A lysine near the end of a helix stood out on the target, a UPF0033 domain-containing protein from Oceanospirillales. The starting nanobody gathered its CDR2 loop around this lysine, while CDR3 paired backbone to backbone with a neighbouring target strand.

Target sequence: MGANVSDLTRQEFTLQLDLKGLSCPLPLLKMKLALKKLEPGQIIYVETSDSGSWQDFHKFTTITDNELISAQECDSSYQFVIKKGS

Starting nanobody: QVQLQESGGGLVAAGGSLRLSCAASGNISRINAMGWYRQAPGKERELVASILNRRSPDYADSVKGRFTISRDNAKNTVYLAMASLKPEDTAVYYCAASRSAFIDRSGRFNPLYAYWGQGTQVTVSS

Structure prediction before any mutation:
Amino acid sequence: MGANVSDLTRQEFTLQLDLKGLSCPLPLLKMKLALKKLEPGQIIYVETSDSGSWQDFHKFTTITDNELISAQECDSSYQFVIKKGS
Amino acid sequence: QVQLQESGGGLVAAGGSLRLSCAASGNISRINAMGWYRQAPGKERELVASILNRRSPDYADSVKGRFTISRDNAKNTVYLAMASLKPEDTAVYYCAASRSAFIDRSGRFNPLYAYWGQGTQVTVSS
């Protein structure tokens, strides 16, 4: 069921989160809430469409223990793979 | 390869309580999400409660404040404590488990790959 994950099809995601159609600040806020559901080391895949989310997600993972494994732009959407920090 | 076995259903008077249990067995090492769904006759199966790992459970609006989901990872068992039961809670309750989950834009929790139990009947009499 995870759409737009062709270069990530072999990764096992604990949680996939669809935030397309949402505008700042909602994508960041909802992603942070979803991360609260994860144990350290688990992986979340997130899709967004608001261009502000690109900078927000990069900044968030830079200032926290959560690791941005990959970030891509494809078909007018953004795809992020984030590993929950300890 | 995963088997789910529900128990705890039955007949109860309105205002009463029940506790459902669901034990998982088999190849369960990567089961991260568990939850409860229900289906009344003629209706679609709907989410009642879900829990990813043991954190921040999600509930359908119709059961918030009355139902509590909890999970015992040591026994690979999920529970649904149901209080203040109403006739509209009458349904077959199904346990579900999966390795991963999907949350859509409306916030709806859906297992991406799920195992299902056979269901247990809950009947709430008026």

All structures, and the effect of every replacement, were computed rather than measured. Residues are numbered sequentially along each chain, not by an antibody scheme. Every replacement was made in the binder, starting from the running best.

## Variant 1: Y113N and A114P

Y113N and A114P altered CDR3 residues that had no stable contact with the target. In the prediction, this variant looked like a large improvement, and it became the running best. Neither new residue settled against the target, but binder F109 now met target K37, while some CDR3 contacts with target D18 and K20 disappeared. The contacts did not explain the gain, although proline may have restrained the loop.

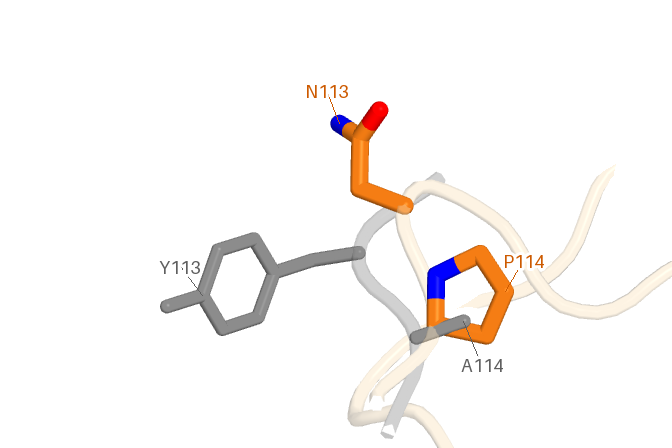
Binder replacements Y113N and A114P, old side chains gray and new ones orange, with no target residue (blue in other close-ups) near enough to draw. Only one of the repeated predictions is pictured each time, with dashes for its possible hydrogen bonds; the description keeps to bonds found in a majority of the models.

## Variant 2: L52Q and N53G

L52Q and N53G changed CDR2, where L52 lay against target T14, L15 and K37, and N53 touched target E39 and hydrogen-bonded to Q42 and the K37 backbone. Set against the running best, the variant was predicted to be a much weaker binder. No reliable pose emerged, so the loss could not be traced to either replacement.

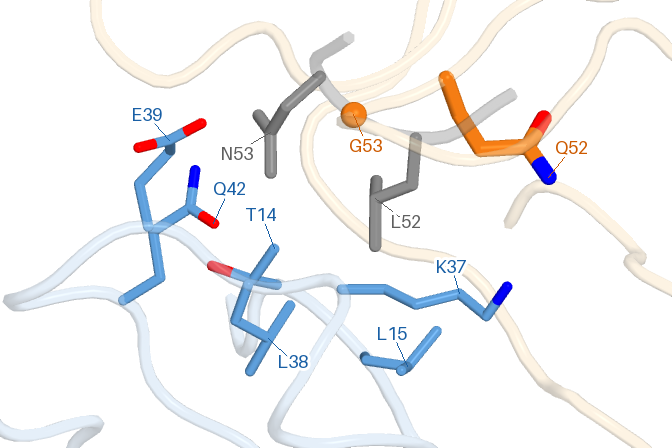
L52Q and N53G beside target T14, L15, K37, E39 and Q42.

## Variant 3: S100G and I103T

S100G and I103T altered the strand-pairing stretch of CDR3. S100 had touched target T14, while I103 rested on target L15 and L17 and paired with the Q16 backbone. The predicted affinity came out far behind. The pose moved and G100 only grazed the target, though T103 kept the backbone bond and the L17 contact. The smaller, more polar threonine may have covered the leucines poorly, but glycine could also have loosened the loop.

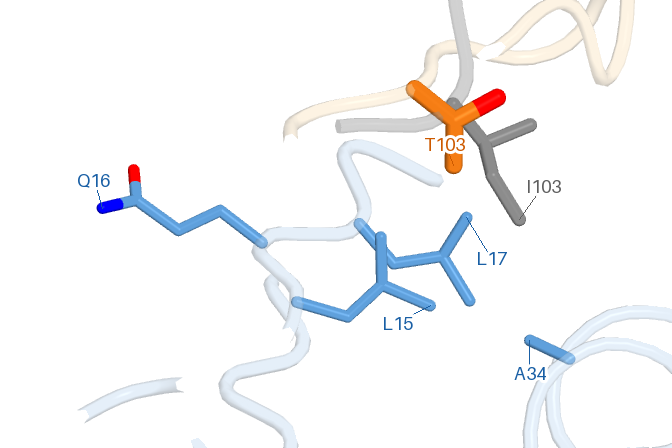
I103T beside target L15, Q16, L17 and A34.

## Variant 4: N53Y and S100I

N53Y and S100I enlarged two small polar residues, the first in contact with target K37, E39 and Q42, the second with target T14. The binder bearing both was predicted to underperform the running best by a wide margin. It could not be placed on the target with confidence. Crowding at either site was a possible cause.

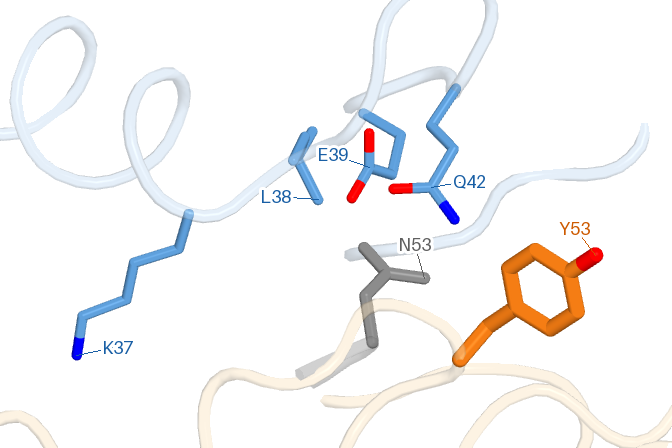
N53Y beside target K37, L38, E39 and Q42.

## Variant 5: L112F

L112F put an aromatic ring where a CDR3 leucine had only brushed target Q16. Carrying it, the nanobody was expected to bind more strongly, and the replacement was kept. F112 lay against target D7, R10, Q11 and Q16, and binder S100 gained hydrogen bonds to target Q16 and the R10 backbone. The broad ring probably reached a surface that leucine had left uncovered, since even polar side chains offer methylene groups for packing.

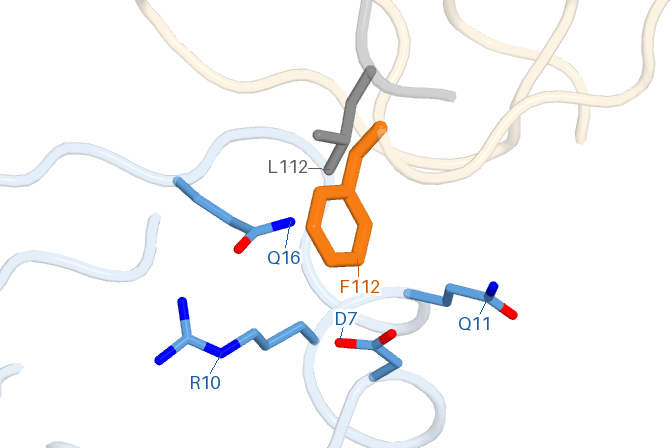
L112F beside target D7, R10, Q11 and Q16.

## Variant 6: R55G

R55G removed a CDR2 side chain that made no lasting target contact in the running best. As modelled, the variant looked like a major step forward, and it became the running best. G55 made no lasting contact either, but its neighbours traded roles: N53 released target K37, E39 and Q42, while R54 settled on target K37 and hydrogen-bonded to the L38 backbone. Glycine's flexibility, or the removal of an adjacent positive charge, may have let R54 move into place.

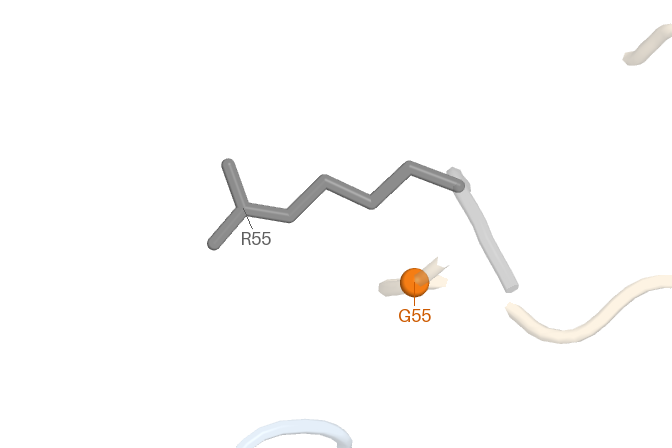
R55G, with the old binder laid onto the new pose and no target residue near enough to draw.

## Variant 7: R54W and F102Y

R54W and F102Y came together. Besides its contacts with target K37 and L38, R54 formed a salt bridge with target E39, close to the like charge of K84; F102 rested on target D18. Against the running best, the variant was a far weaker binder in the prediction. W54 touched target T14, E39 and Q42 and bonded to the K37 backbone, Y102 moved to target Q16, and binder N32 lost target T14. Losing the salt bridge plausibly contributed, though the two replacements were not separated.

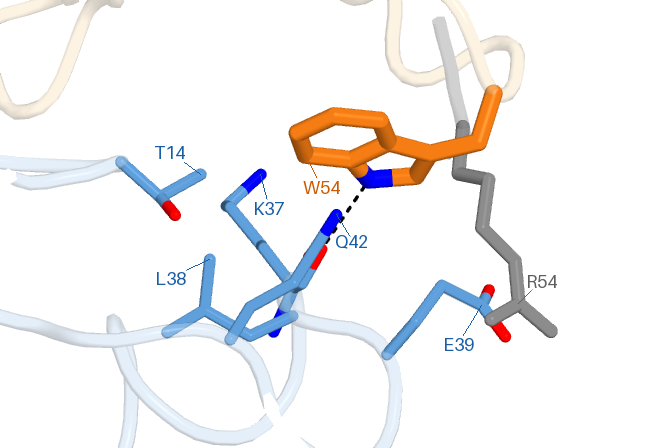
R54W beside target T14, K37, L38, E39 and Q42, with the old binder laid onto the new pose.

## Variant 8: N113D

N113D placed a negative charge on a residue that just grazed target Q11. The computed affinity fell far behind that of the running best. D113 held no stable contact and the pose shifted, parting binder N32 from target T14 and binder R54 from its packing on target K37, despite new CDR2 contacts elsewhere. Because asparagine and aspartate are alike in size, charge or hydrogen bonding was the likelier cause.

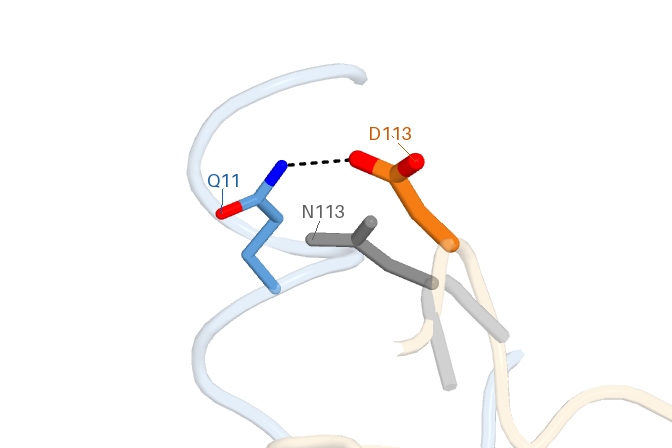
N113D beside target Q11.

## Variant 9: R99K and F109P

R99K and F109P changed lightly engaged CDR3 residues: R99 skimmed target Q11, E12 and T14, and F109 skimmed target K37. The binder bearing them underperformed the running best in the prediction. K99 gained a salt bridge with target E12, while P109 had no persistent contact. Proline may have distorted the loop, but the contacts alone did not account for the decline.

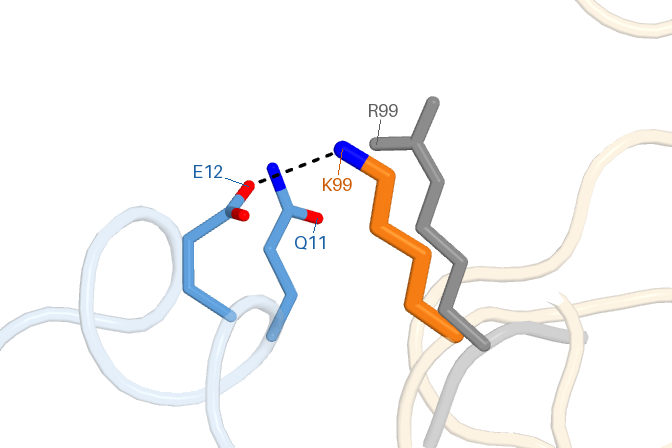
R99K beside target Q11 and E12.

## Variant 10: S98A

S98A removed a hydroxyl from a CDR3 residue with no regular target contact. Carrying it, the nanobody was expected to bind about as well as the running best, which was retained. A98 did not engage the target either, suggesting that the hydroxyl mattered little.

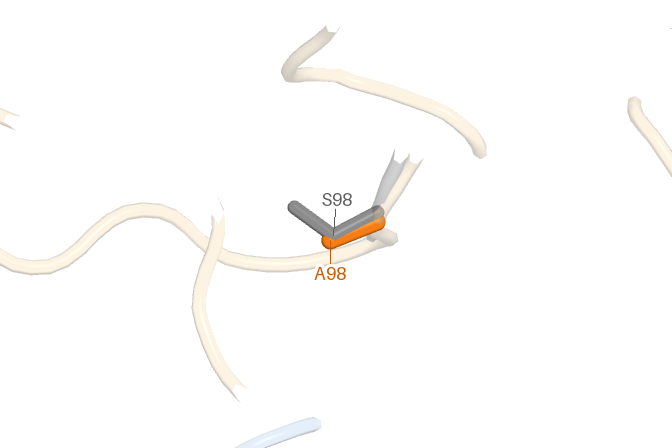
S98A, with no target residue near enough to draw.

## Variant 11: L52Q and R54E

L52Q made a leucine on target K37 polar, and R54E reversed the charge that paired with target E39. The modelled variant looked like a long step backward. It yielded no dependable pose. Repulsion between binder E54 and target E39 was a reasonable explanation, although glutamine at 52 may have shared the blame.

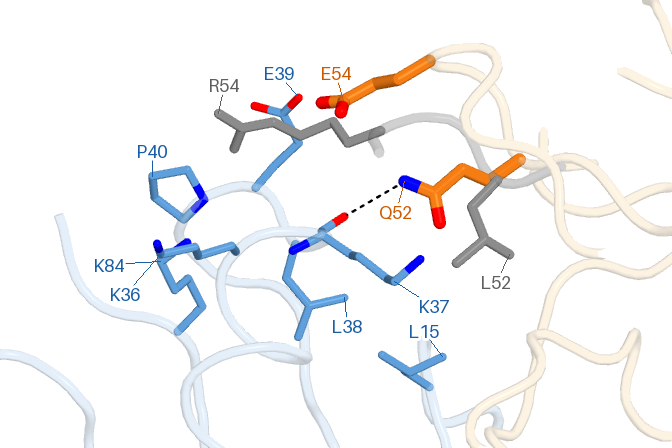
R54E and L52Q beside target L15, K37, L38, E39 and K84.

## Variant 12: R30K and L52Q

R30K shortened the CDR1 residue that formed a salt bridge with target E12, and L52Q again replaced the leucine on target K37. Compared with the running best, this was predicted to be a much weaker binder. Binder K30 lost the salt bridge, Q52 still touched target K37, and backbone bonds to target T14 and D18 disappeared. Lysine may have lacked arginine's reach, but every variant containing L52Q fared badly, so the cause remained ambiguous.

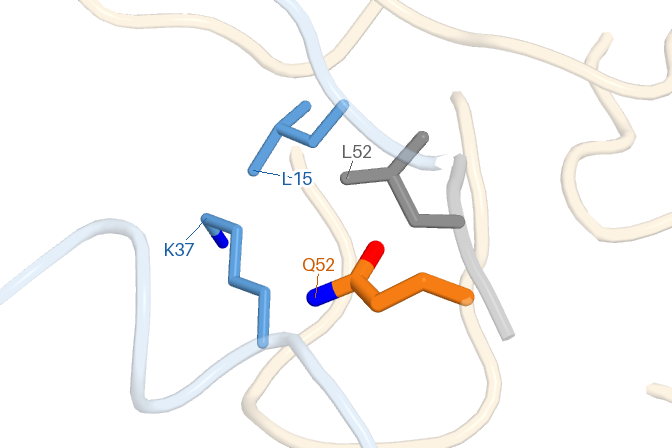
L52Q beside target L15 and K37.

## Variant 13: S100D

S100D replaced a serine that touched target Q11 and hydrogen-bonded to target Q16 and the F13 backbone. The predicted affinity came out far behind, and no trustworthy pose was found. Aspartate is larger and cannot donate a hydrogen bond as serine does. Together with the earlier glycine and isoleucine variants, this suggested a snug site suited to a small hydroxyl.

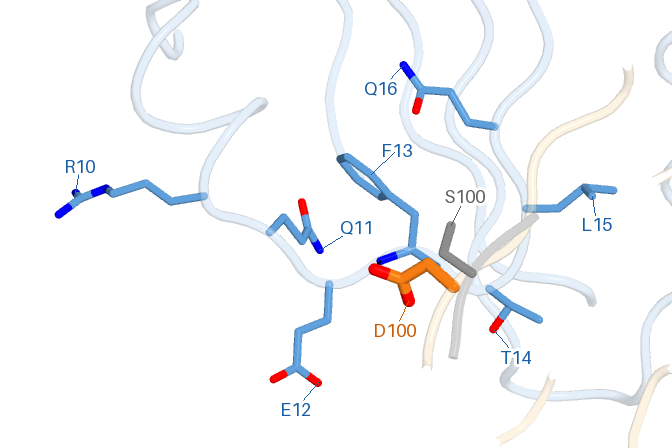
S100D beside target R10 through Q16.

## Variant 14: R54G

R54G removed the arginine that lay on target K37, bonded to the L38 backbone and paired with E39. The binder bearing it was predicted to fall far short of the running best. G54 made no stable contact, and binder N32 lost its bond to target T14, though binder L52 gained target L15. This lone replacement implied that the arginine's reach and charge were important, consistent with the tryptophan and glutamate variants.

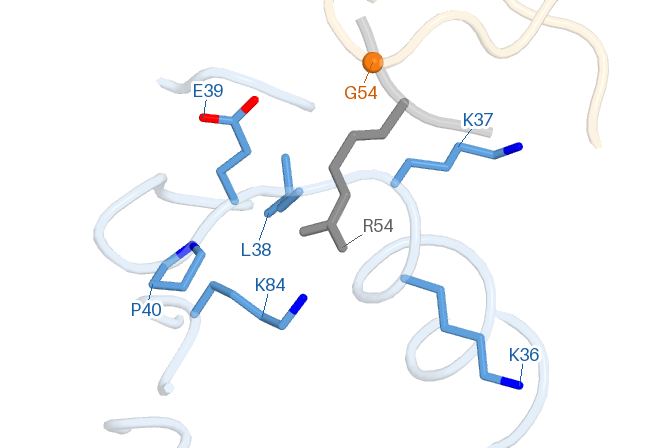
R54G beside target K37, L38, E39 and K84.

## Variant 15: F102T and R105H

F102T and R105H changed CDR3, where F102 rested on target D18. R105 paired with the backbone of that aspartate, lay on target L19 and L22, and hydrogen-bonded to target K20 and K30. Carrying both replacements, the nanobody was expected to bind more weakly. T102 moved to target Q16, H105 kept most of arginine's partners but lost K20, and binder I103 lost its backbone bond to D18. The strand pairing may have frayed, through either replacement.

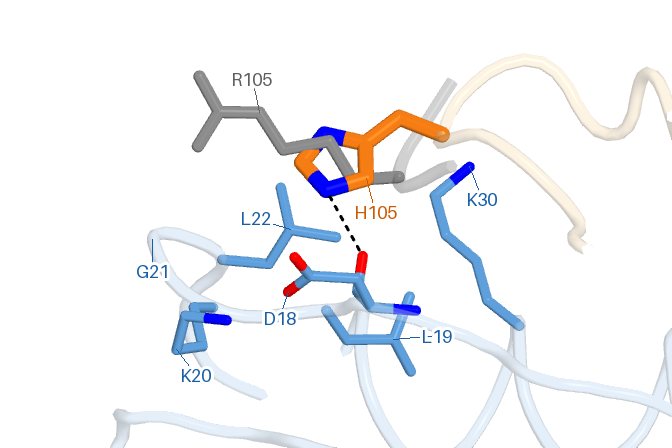
R105H beside target D18, L19, K20, L22 and K30.

## Variant 16: F102L

F102L exchanged the ring on target D18 for a branched aliphatic side chain. In the prediction it looked like a wash, and it was not carried forward. L102 lay on target Q16, and binder R54 lost its bond to target L38 but also its closeness to target K84. An aromatic ring seemed unnecessary at this position.

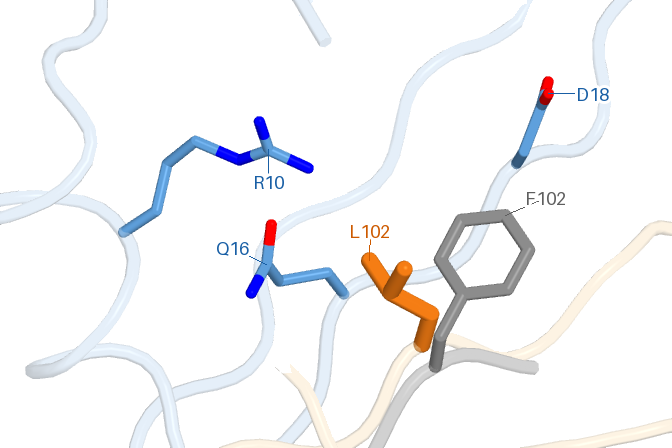
F102L beside target R10, Q16 and D18.

## Variant 17: N32S

N32S shortened a CDR1 residue that lay against target T14 and hydrogen-bonded to its backbone. Set against the running best, the variant was computed to be a far weaker binder. S32 only grazed T14, probably because serine was too short to replace the amide's hydrogen bond.

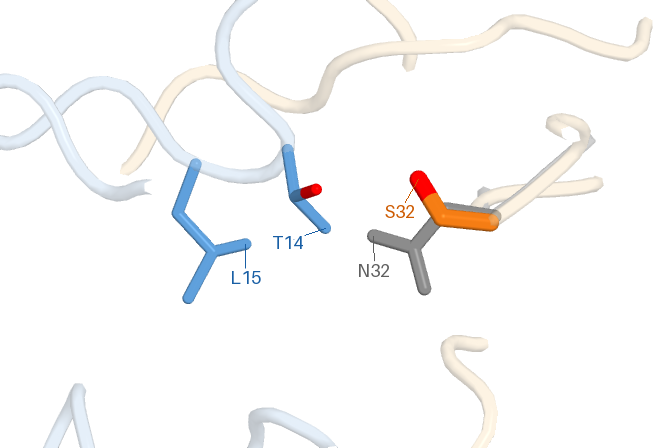
N32S beside target T14 and L15.

## The resulting design

The overall best was variant 6, which carried R55G, L112F, Y113N and A114P and was predicted to bind far better than the starting nanobody.

Final sequence: QVQLQESGGGLVAAGGSLRLSCAASGNISRINAMGWYRQAPGKERELVASILNRGSPDYADSVKGRFTISRDNAKNTVYLAMASLKPEDTAVYYCAASRSAFIDRSGRFNPFNPYWGQGTQVTVSS

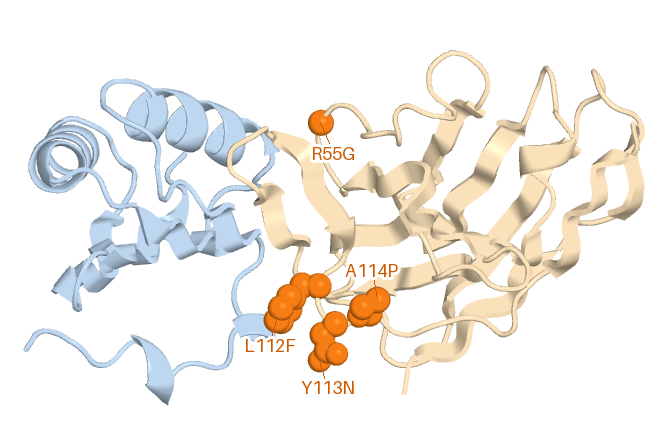
The whole final complex, target pale blue and binder pale orange, with side chains that differ from the start as orange spheres.

## What the target wanted

The predictions favored a CDR3 that paired with the target backbone from T14 to D18 through binder A101, I103 and R105. Along it, they favored a small hydroxyl at 100 and, nearby, an aromatic ring at 112 against target R10, Q11 and Q16. A hydrophobic residue at 103 over target L15 and L17 and an arginine at 105 also appeared useful, though these were changed only alongside other positions.

Outside CDR3, the favored binder had arginine at 54 reaching target K37, L38 and E39, glycine beside it at 55, and asparagine at 32 bonding to the target T14 backbone. Support for binder L52 and R30 was less direct, again coming from paired replacements. Alanine at 98 and leucine at 102 were tolerated.

The predictions argued against removing binder R54, shortening N32, or placing aspartate at 100 or 113. They also counselled care with residues that scarcely met the target: the large gains came from replacements at 55 and at 113 and 114 together, which probably shaped the loops that made the contacts.